Designing a minibinder for a Conexibacter arvalis cupin

The target is the (S)-ureidoglycine aminohydrolase cupin domain-containing protein from Conexibacter arvalis.

Target sequence: MAMHRMETAGAALTPAGRKATTIAGDPVEAWTALYEDERVEVGVWECTPGSFTSHWDGRTESIHVISGEGTLIEEDGTRHELTPGALVVMPAGARGTWEIRETIVKSYTIVQSG

Starting binder: GRVAIGSVRPSKKFLSFIFLLYKGNEVEKEVLLRFKVTADDEKIVNELAKYVKGMSPEQKERMYSLAKSPRMKKIVLKAINQ

Predicted structure:
């Protein structure tokens, strides 16, 4: 089995369009996968400023913020700052609202629960 | 409740759909269907059918309308008609 490596700075990302769950602004995402199998996906994602919701139904996501600025807000109002160096885990069942003020670039690992 | 497409996530090895299941005006659930793309589409069709079986005719028509190619339309059509 070969190992997988990429340079995350300046990575070429495929546009994936406007976030369907947008609350405010016009957030547009792009991403690329470095590694993927039936349970695991690892890659880089970016999203432009705006506010939108996400649900982690049936999957856990770990993220490491490379650049940008925003906040991820839990349903109870708990706020998690998204700035370079932040490491955040959203376990399966988590729900949150993104508020992105400067385009966020993050690496991610997603693990399917089943 | 209402069902809406959240995203279509094409990747090198997988074709994924994210559907949004609404309760009122709020997303109740994000449904991610993620399949490895192979030379044999039948396995993808059969597994996709498991997730679309309970959808209304309107929801199934929506899925079909989002298929971009003859091959994708064929896969989606087979799945919604099982």
């Amino acid at each position: 089995m070969a190992m997988h490596r990429m340079e995350t700075a300046g990575a070429a990302l495929t546009p994936a369009g406007r976030k369907a769950t947008t609350i405010a602004g016009d957030p547009v995402e792009a991403w690329t996968a470095l590694y993927e199998d039936e349970r695991v996906e690892v890659g880089v994602w970016e999203c432009t400023p705006g506010s939108f919701t996400s649900h982690w139904d049936g999957r856990t996501e770990s993220i490491h913020v490379i650049s940008g600025e925003g906040t991820l807000i839990e349903e109870d109002g708990t706020r998690h700052e998204l700035t370079p160096g932040a490491l955040v885990v959203m376990p399966a069942g988590a729900r949150g609202t993104w508020e992105i003020r400067e385009t966020i670039v993050k690496s991610y690992t997603i693990v399917q629960s089943g | 409740g209402r069902v809406a497409i959240g995203s279509v996530r094409p990747s090198k090895k997988f074709l994924s759909f994210i559907f949004l299941l609404y309760k009122g005006n709020e997303v109740e659930k994000e449904v991610l269907l993620r399949f490895k793309v192979t030379a044999d589409d039948e396995k993808i069709v059969n597994e996709l059918a498991k997730y679309v079986k309970g959808m209304s005719p309107e929801q199934k028509e929506r899925m079909y309308s989002l298929a971009k190619s003859p091959r994708m339309k064929k896969i989606v059509l087979k799945a919604i008609n099982q």

Every structure here is computed, and every binding outcome is inferred from those structures rather than measured.

1. The binder's loop residue K12 hydrogen-bonds through its backbone to target E36, while R34, on the third strand, bonds to the backbone of target D37 and E38 and forms a salt bridge with E41. If we make K12R+R34M, do we lose affinity? Yes, predicted affinity falls. No reliable bound structure emerges, and the starting binder remains the working design. Methionine cannot replace arginine's charge or hydrogen bonds, a plausible cause, though the two swaps are not separated.

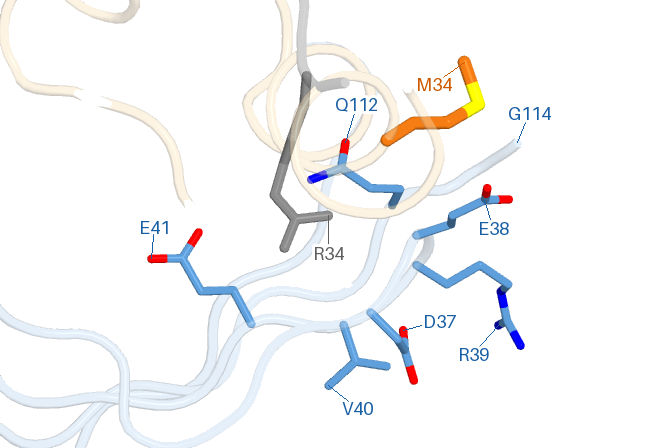
R34M overlaid on the earlier pose near target D37, E38 and E41, with the old side chain gray, the new one orange and target residues blue. Throughout, dashed lines are the polar contacts of just the one model drawn; the description keeps to bonds found in a majority of the models.

2. Binder S11, in the loop, hydrogen-bonds to target E36. Binder E30, on the third strand, touches target H55, makes hydrogen bonds involving the backbone at H55 and D57, and pairs with R59. Does S11M+E30V improve binding, or is it a liability? It's a predicted liability, and is dropped. The model cannot place this candidate with confidence, perhaps because both swaps put nonpolar groups against charged partners.

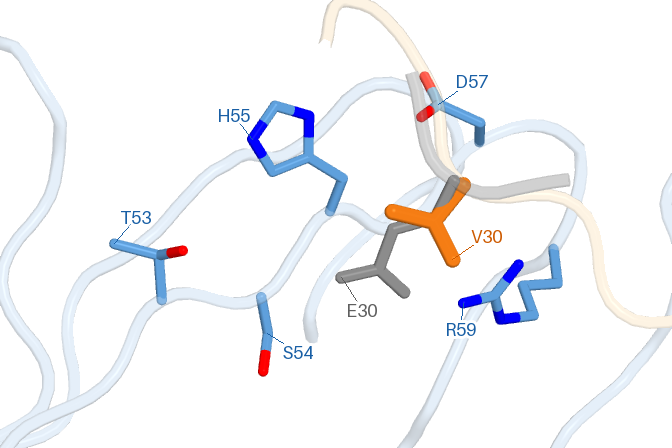
E30V overlaid on the earlier pose beside target H55, D57 and R59.

3. Binder P10, on the first strand, only grazes target W31, and E28, on the third, bonds through its backbone to target R95. What is the expected effect of P10L+E28R? It is expected to diminish binding, so we leave it behind. The binding position becomes uncertain. A positive charge near R95 may be unwelcome, but the proline swap could also be responsible.

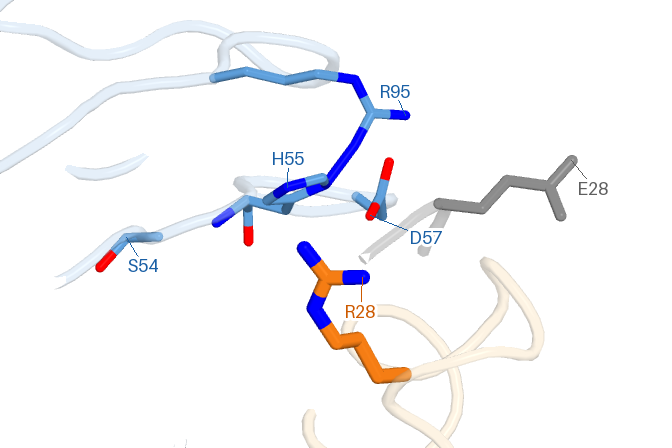
E28R overlaid on the earlier pose near target H55, D57 and R95.

4. Binder I18 sits on the second strand with no lasting contact to the target. What does I18R do to affinity? It raises predicted affinity, and this candidate becomes the working design. The new arginine lies near target R59, a like charge, so its own contacts do not explain the gain. Elsewhere, binder R62 in the second helix gains a hydrogen bond to the backbone of target R18, while binder K13 loses its backbone bond to target E36. The benefit may come from a shift in how the binder sits.

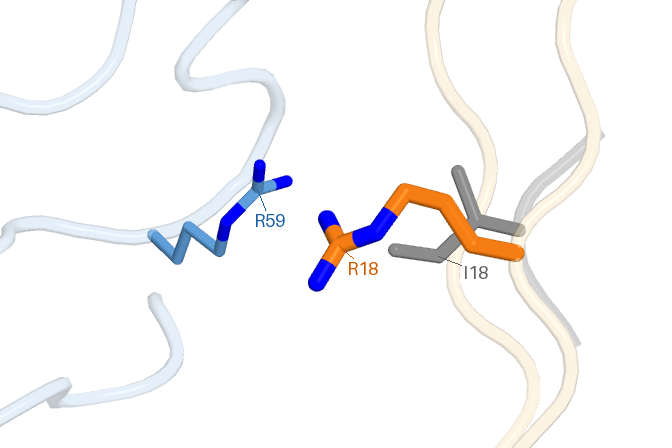
I18R beside target R59.

5. Binder F14, on the second strand, rests against the target's acidic run of E36, D37 and E38. If we make F14R, do we lose affinity? Yes, predicted affinity falls sharply, and the swap is not kept. No dependable pose is found. Arginine looks like a natural partner for these acids, but charge matching is evidently not enough in this version of the binder.

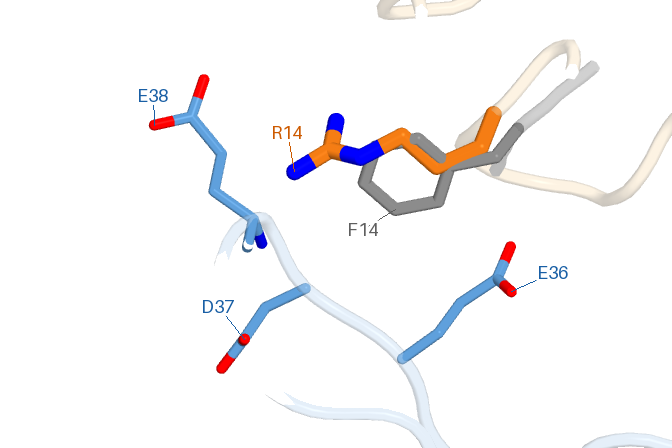
F14R beside target E36, D37 and E38.

6. Binder F14 still lies on that acidic run, and K29, on the third strand, leans on target D57. Does F14R+K29R improve binding, or is it a liability? It's a liability in the prediction, and the working design stands. R14 stays against all three acids, adding a hydrogen bond to the D37 backbone and a salt bridge with E38, while R29 still touches D57. These attractive-looking contacts do not account for the decline.

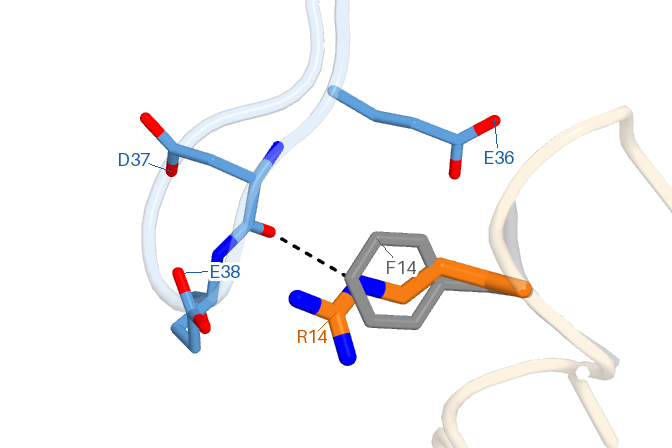
F14R with target E36, D37 and E38.

7. On the binder's third strand, V27 lies against target H55 and bonds to it through its own backbone, while L32 just brushes target Q112. What should we expect from V27E+L32F? Much weaker predicted binding, so neither swap stays. The candidate has no convincing docked position. Glutamate may spoil valine's compact fit against the histidine, or phenylalanine may be too bulky for its site.

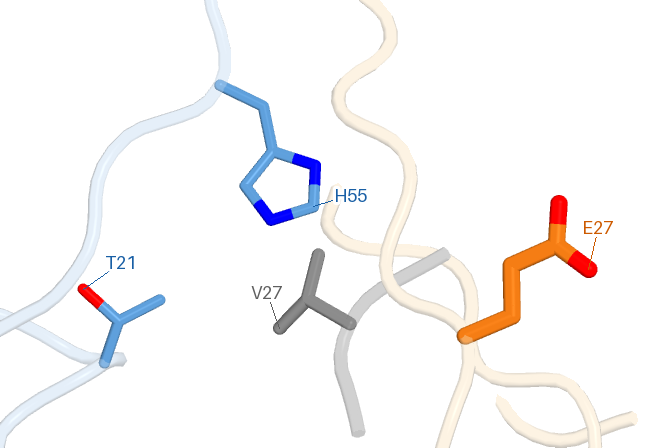
V27E overlaid on the earlier pose near target T21 and H55.

8. Binder K29 rests on target D57. What does K29R by itself do to affinity? It leaves predicted affinity about the same, and is not adopted. Arginine makes the same contact, which suggests that either long, positive side chain serves here.

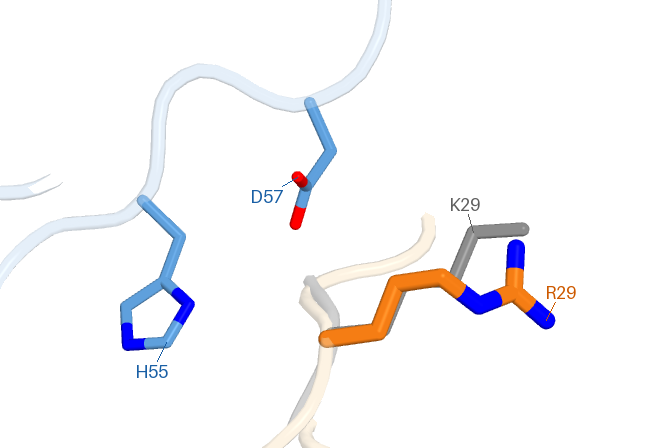
K29R near target H55 and D57.

9. Binder E30 contacts target H55 and D57 and forms the salt bridge with R59. If we make E30L, do we lose affinity? Yes, the predicted loss is large, and the glutamate stays. The model no longer settles on a bound arrangement. This lone swap shows that the position matters, probably because leucine can neither pair with R59 nor hydrogen-bond through its side chain.

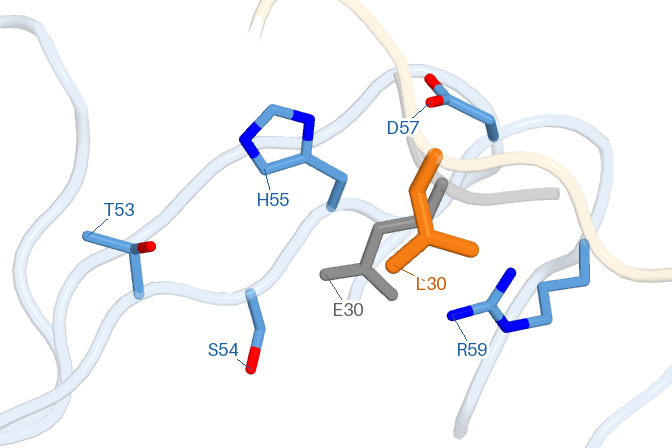
E30L beside target H55, D57 and R59.

10. Binder R9, on the first strand, lies against target W31 and pairs with E41, while F14 covers target E36 through E38. Does R9Y+F14Q improve binding, or is it a liability? It's a severe predicted liability, and is discarded. No trustworthy pose remains. Tyrosine gives up a salt bridge and glutamine gives up a broad ring surface, and either loss could contribute.

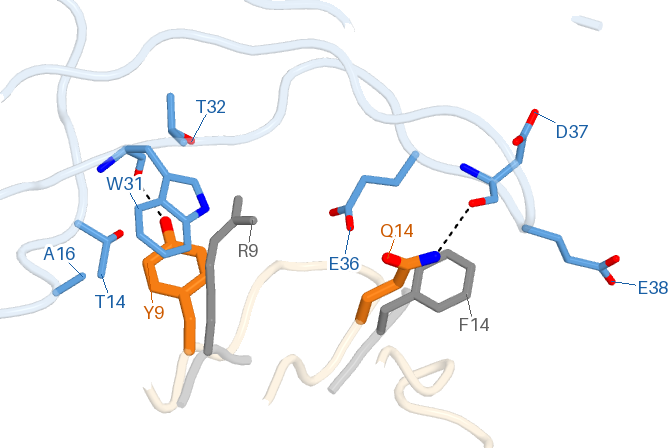
R9Y+F14Q near target W31, E36, D37 and E38.

11. Binder S16, on the second strand, makes no consistent contact with the target. What is the expected effect of S16K? It is expected to have essentially none, and the working design is unchanged. Lysine forms salt bridges with target E36 and E41, but binder R9 loses its bridge to E41 and binder K36 stops touching target E38. The gains and losses may simply cancel.

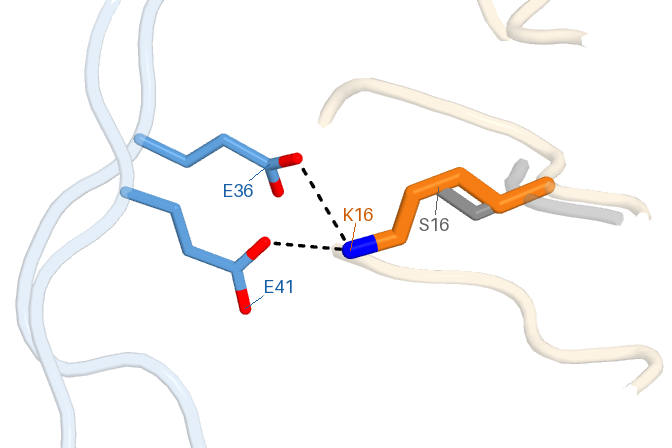
S16K with target E36 and E41.

12. Binder F14 sits against target E36 through E38, and E30 engages target H55, D57 and R59. What does F14Y+E30N do to affinity? It greatly reduces predicted affinity, so we keep neither swap. The binder's placement is again unresolved. Asparagine is polar but shorter than glutamate and uncharged, so losing the R59 bridge is a likely factor, though the tyrosine may contribute too.

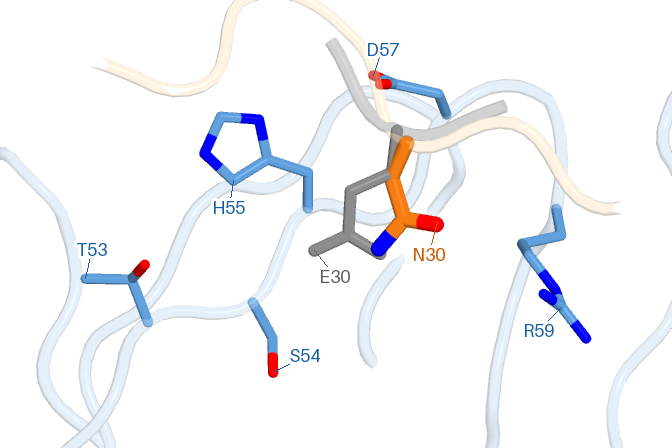
E30N beside target H55, D57 and R59.

13. The backbone of binder E28 bonds to target R95, and nearby E30 pairs with target R59 alongside H55 and D57. If we make E28D+E30K, do we lose affinity? Yes, heavily in the prediction, and the candidate is set aside. It yields no credible complex. Lysine would turn attraction to R59 into repulsion, while the effect of shortening residue 28 remains unknown.

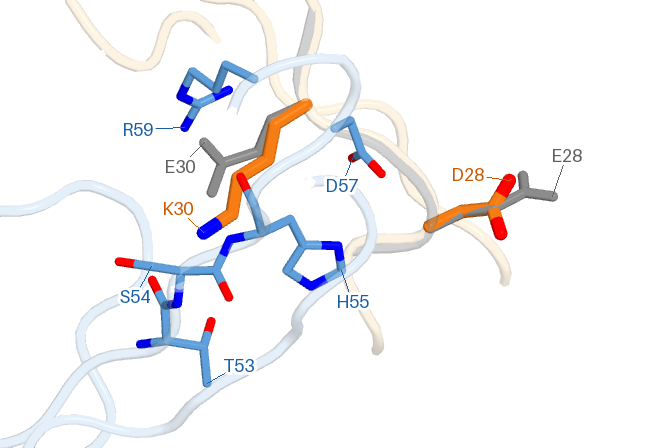
E28D+E30K overlaid on the earlier pose near target H55, D57 and R59.

14. Neither P10 on the binder's first strand nor S16 on its second holds a regular contact in the working design. Does P10E+S16K improve binding, or is it a liability? It greatly improves predicted binding, and both swaps enter the working design. K16 bridges target E36 and E41, while E10 only skims target W31. Binder R9 switches its salt bridge from target E41 to E29, binder K29 leaves target D57, and binder R34 loses a bridge to target E36.

Because S16K alone is neutral, the gain depends on P10E, by itself or together with the lysine. Removing proline may free the first strand to settle so that R9 and K16 each have their own acidic partners.

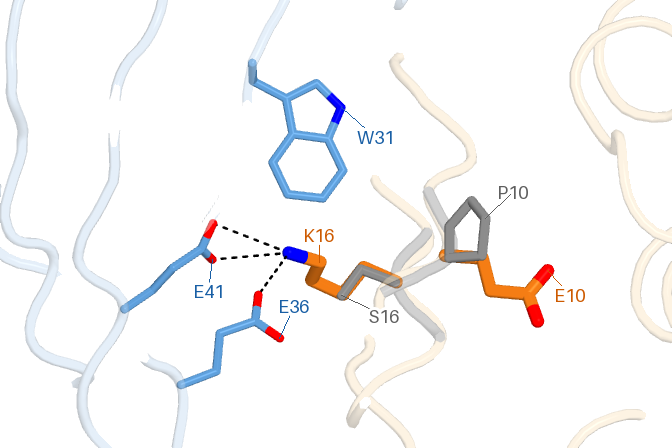
P10E+S16K with target W31, E36 and E41.

15. Binder R9 now pairs with target E29 and rests on W31, while K16 pairs with target E36 and E41. What should we expect from R9M+K16N? Diminished binding is expected, so both charged residues stay. Methionine touches target T14, A16 and W31, asparagine finds no stable partner, and binder R34 regains its bridge to target E36. That apparently does not make up for the three salt bridges removed.

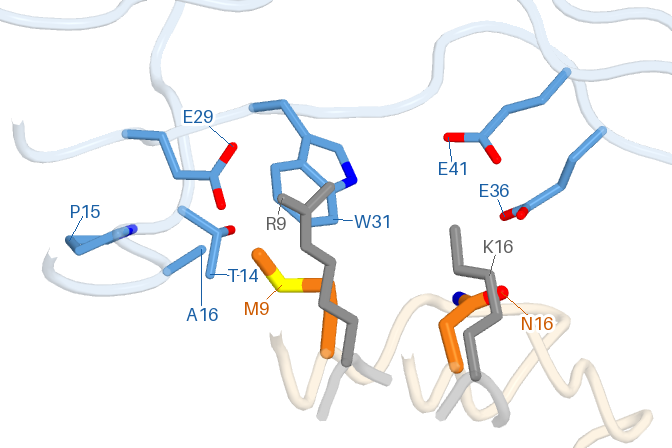
R9M+K16N near target T14, A16, E29, W31, E36 and E41.

16. Binder F14 lies against target E36 and D37, and L32 makes only glancing contact with target Q112. What does F14R+L32Q do to affinity? It raises predicted affinity, and the pair is carried forward. R14 rests on E36 and bonds to the D37 backbone, Q32 hydrogen-bonds to Q112, and binder R34 now touches Q112 too. Binder E30 loses its contacts with target H55, and binder K36 no longer packs against target E38.

A polar partner for Q112 is a plausible benefit, but L32Q is not tested alone. Since F14R fares poorly in earlier candidates, its effect seems to depend on the surrounding sequence.

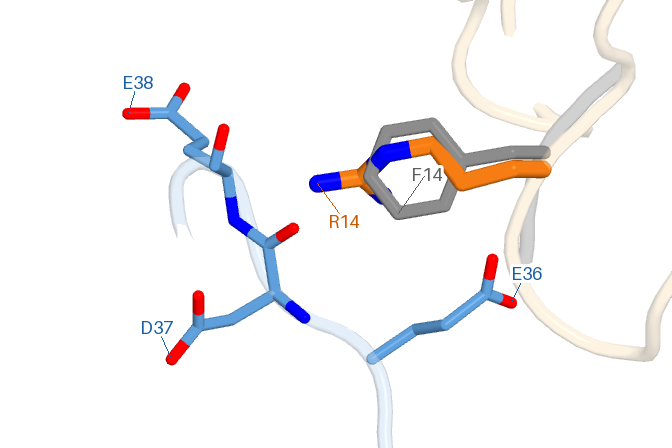
F14R near target E36, D37 and E38.

17. Binder R9 contacts target E29 and W31, while E30 touches target D57, bonds to it through the backbone and pairs with R59. If we make R9H+E30Q, do we lose affinity? Yes, predicted affinity drops steeply, and the working design holds. Histidine lies against W31 and hydrogen-bonds to it, and glutamine touches H55 and keeps the backbone bond to D57, but both salt bridges disappear. Binder S11 also leaves target W31, binder V27 loses its backbone bond to target H55, and binder R18 nears the like-charged target K19. Neutral polar groups seem a poor substitute for the charges at one or both sites.

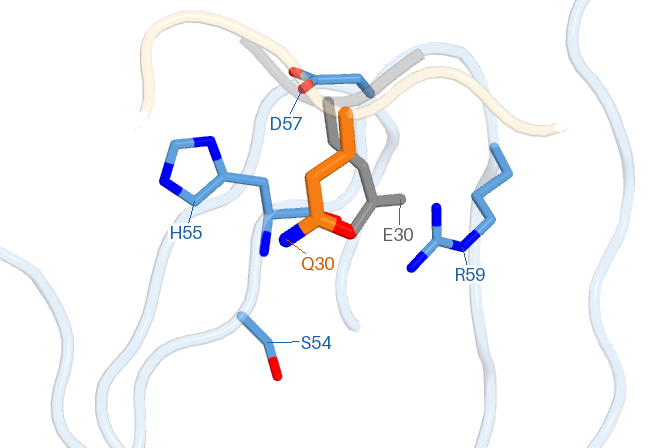
E30Q beside target H55, D57 and R59.

18. Binder K16 bridges target E36 and E41, and binder R18 sits near target R59. Does K16R+R18I improve binding, or is it a liability? It's a major predicted liability, and is not taken up. No well-defined pose survives. The candidate undoes the earlier helpful I18R swap, and the bulkier arginine at 16 may fit poorly between the acids, so either swap could be responsible.

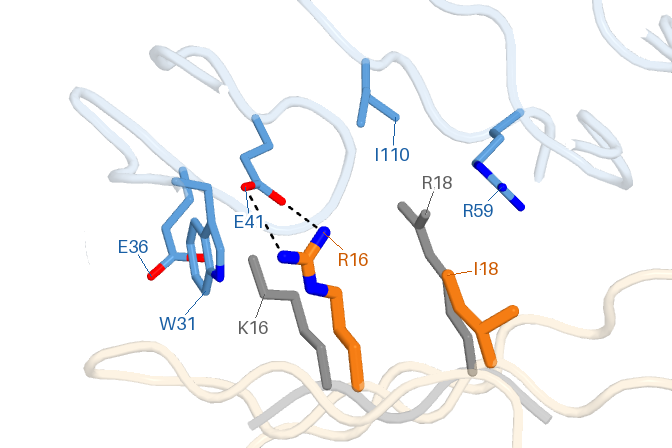
K16R+R18I near target E36, E41 and R59.

The best design overall is candidate 16, which carries P10E+F14R+S16K+I18R+L32Q. Its predicted binding is far better than the starting binder's, and its interface is modelled with confidence.

Final binder: GRVAIGSVRESKKRLKFRFLLYKGNEVEKEVQLRFKVTADDEKIVNELAKYVKGMSPEQKERMYSLAKSPRMKKIVLKAINQ

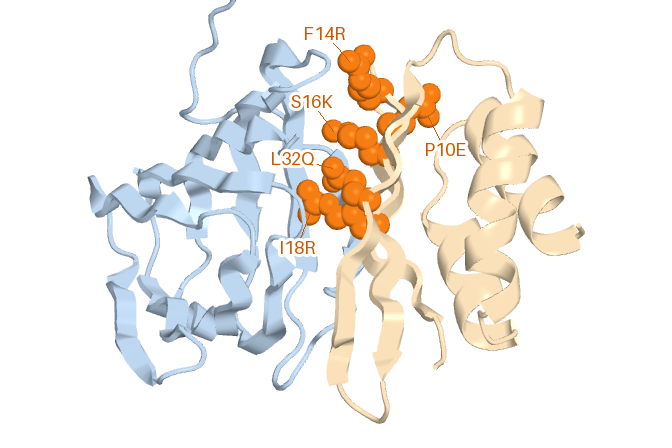
The whole final complex, with the target pale blue, the binder pale orange and the side chains that differ from the start as orange spheres.

For this target, the predictions favor a binder whose strands place charges against specific partners. Positive side chains suit the acidic surface: binder R9 pairs with target E29 while resting on W31, K16 bridges E36 and E41, and binder K36 pairs with E38. Binder R14 and R34 bond to the target backbone around D37 and E38. Opposite target R59, glutamate is favored at binder position 30, and every candidate replacing it does worse.

Around those charges, the modelled interface uses a small hydroxyl at binder S11 for target E36, a polar amide at Q32 for target Q112, and nonpolar L20 and V27 against target T21 and H55. Binder R62 adds a bond to the backbone of target R18. The predictions also favor arginine at binder position 18 and glutamate at 10 alongside K16, although direct contacts explain neither well. Position 29 tolerates lysine or arginine.

The predictions argue against neutralizing or reversing binder E30 and, less directly because those swaps come in pairs, against removing the charges at 9, 16 and 34. They also discourage adding a positive residue merely because an acid is nearby: S16K is neutral alone, and F14R appears in an improved design only with L32Q and after P10E+S16K.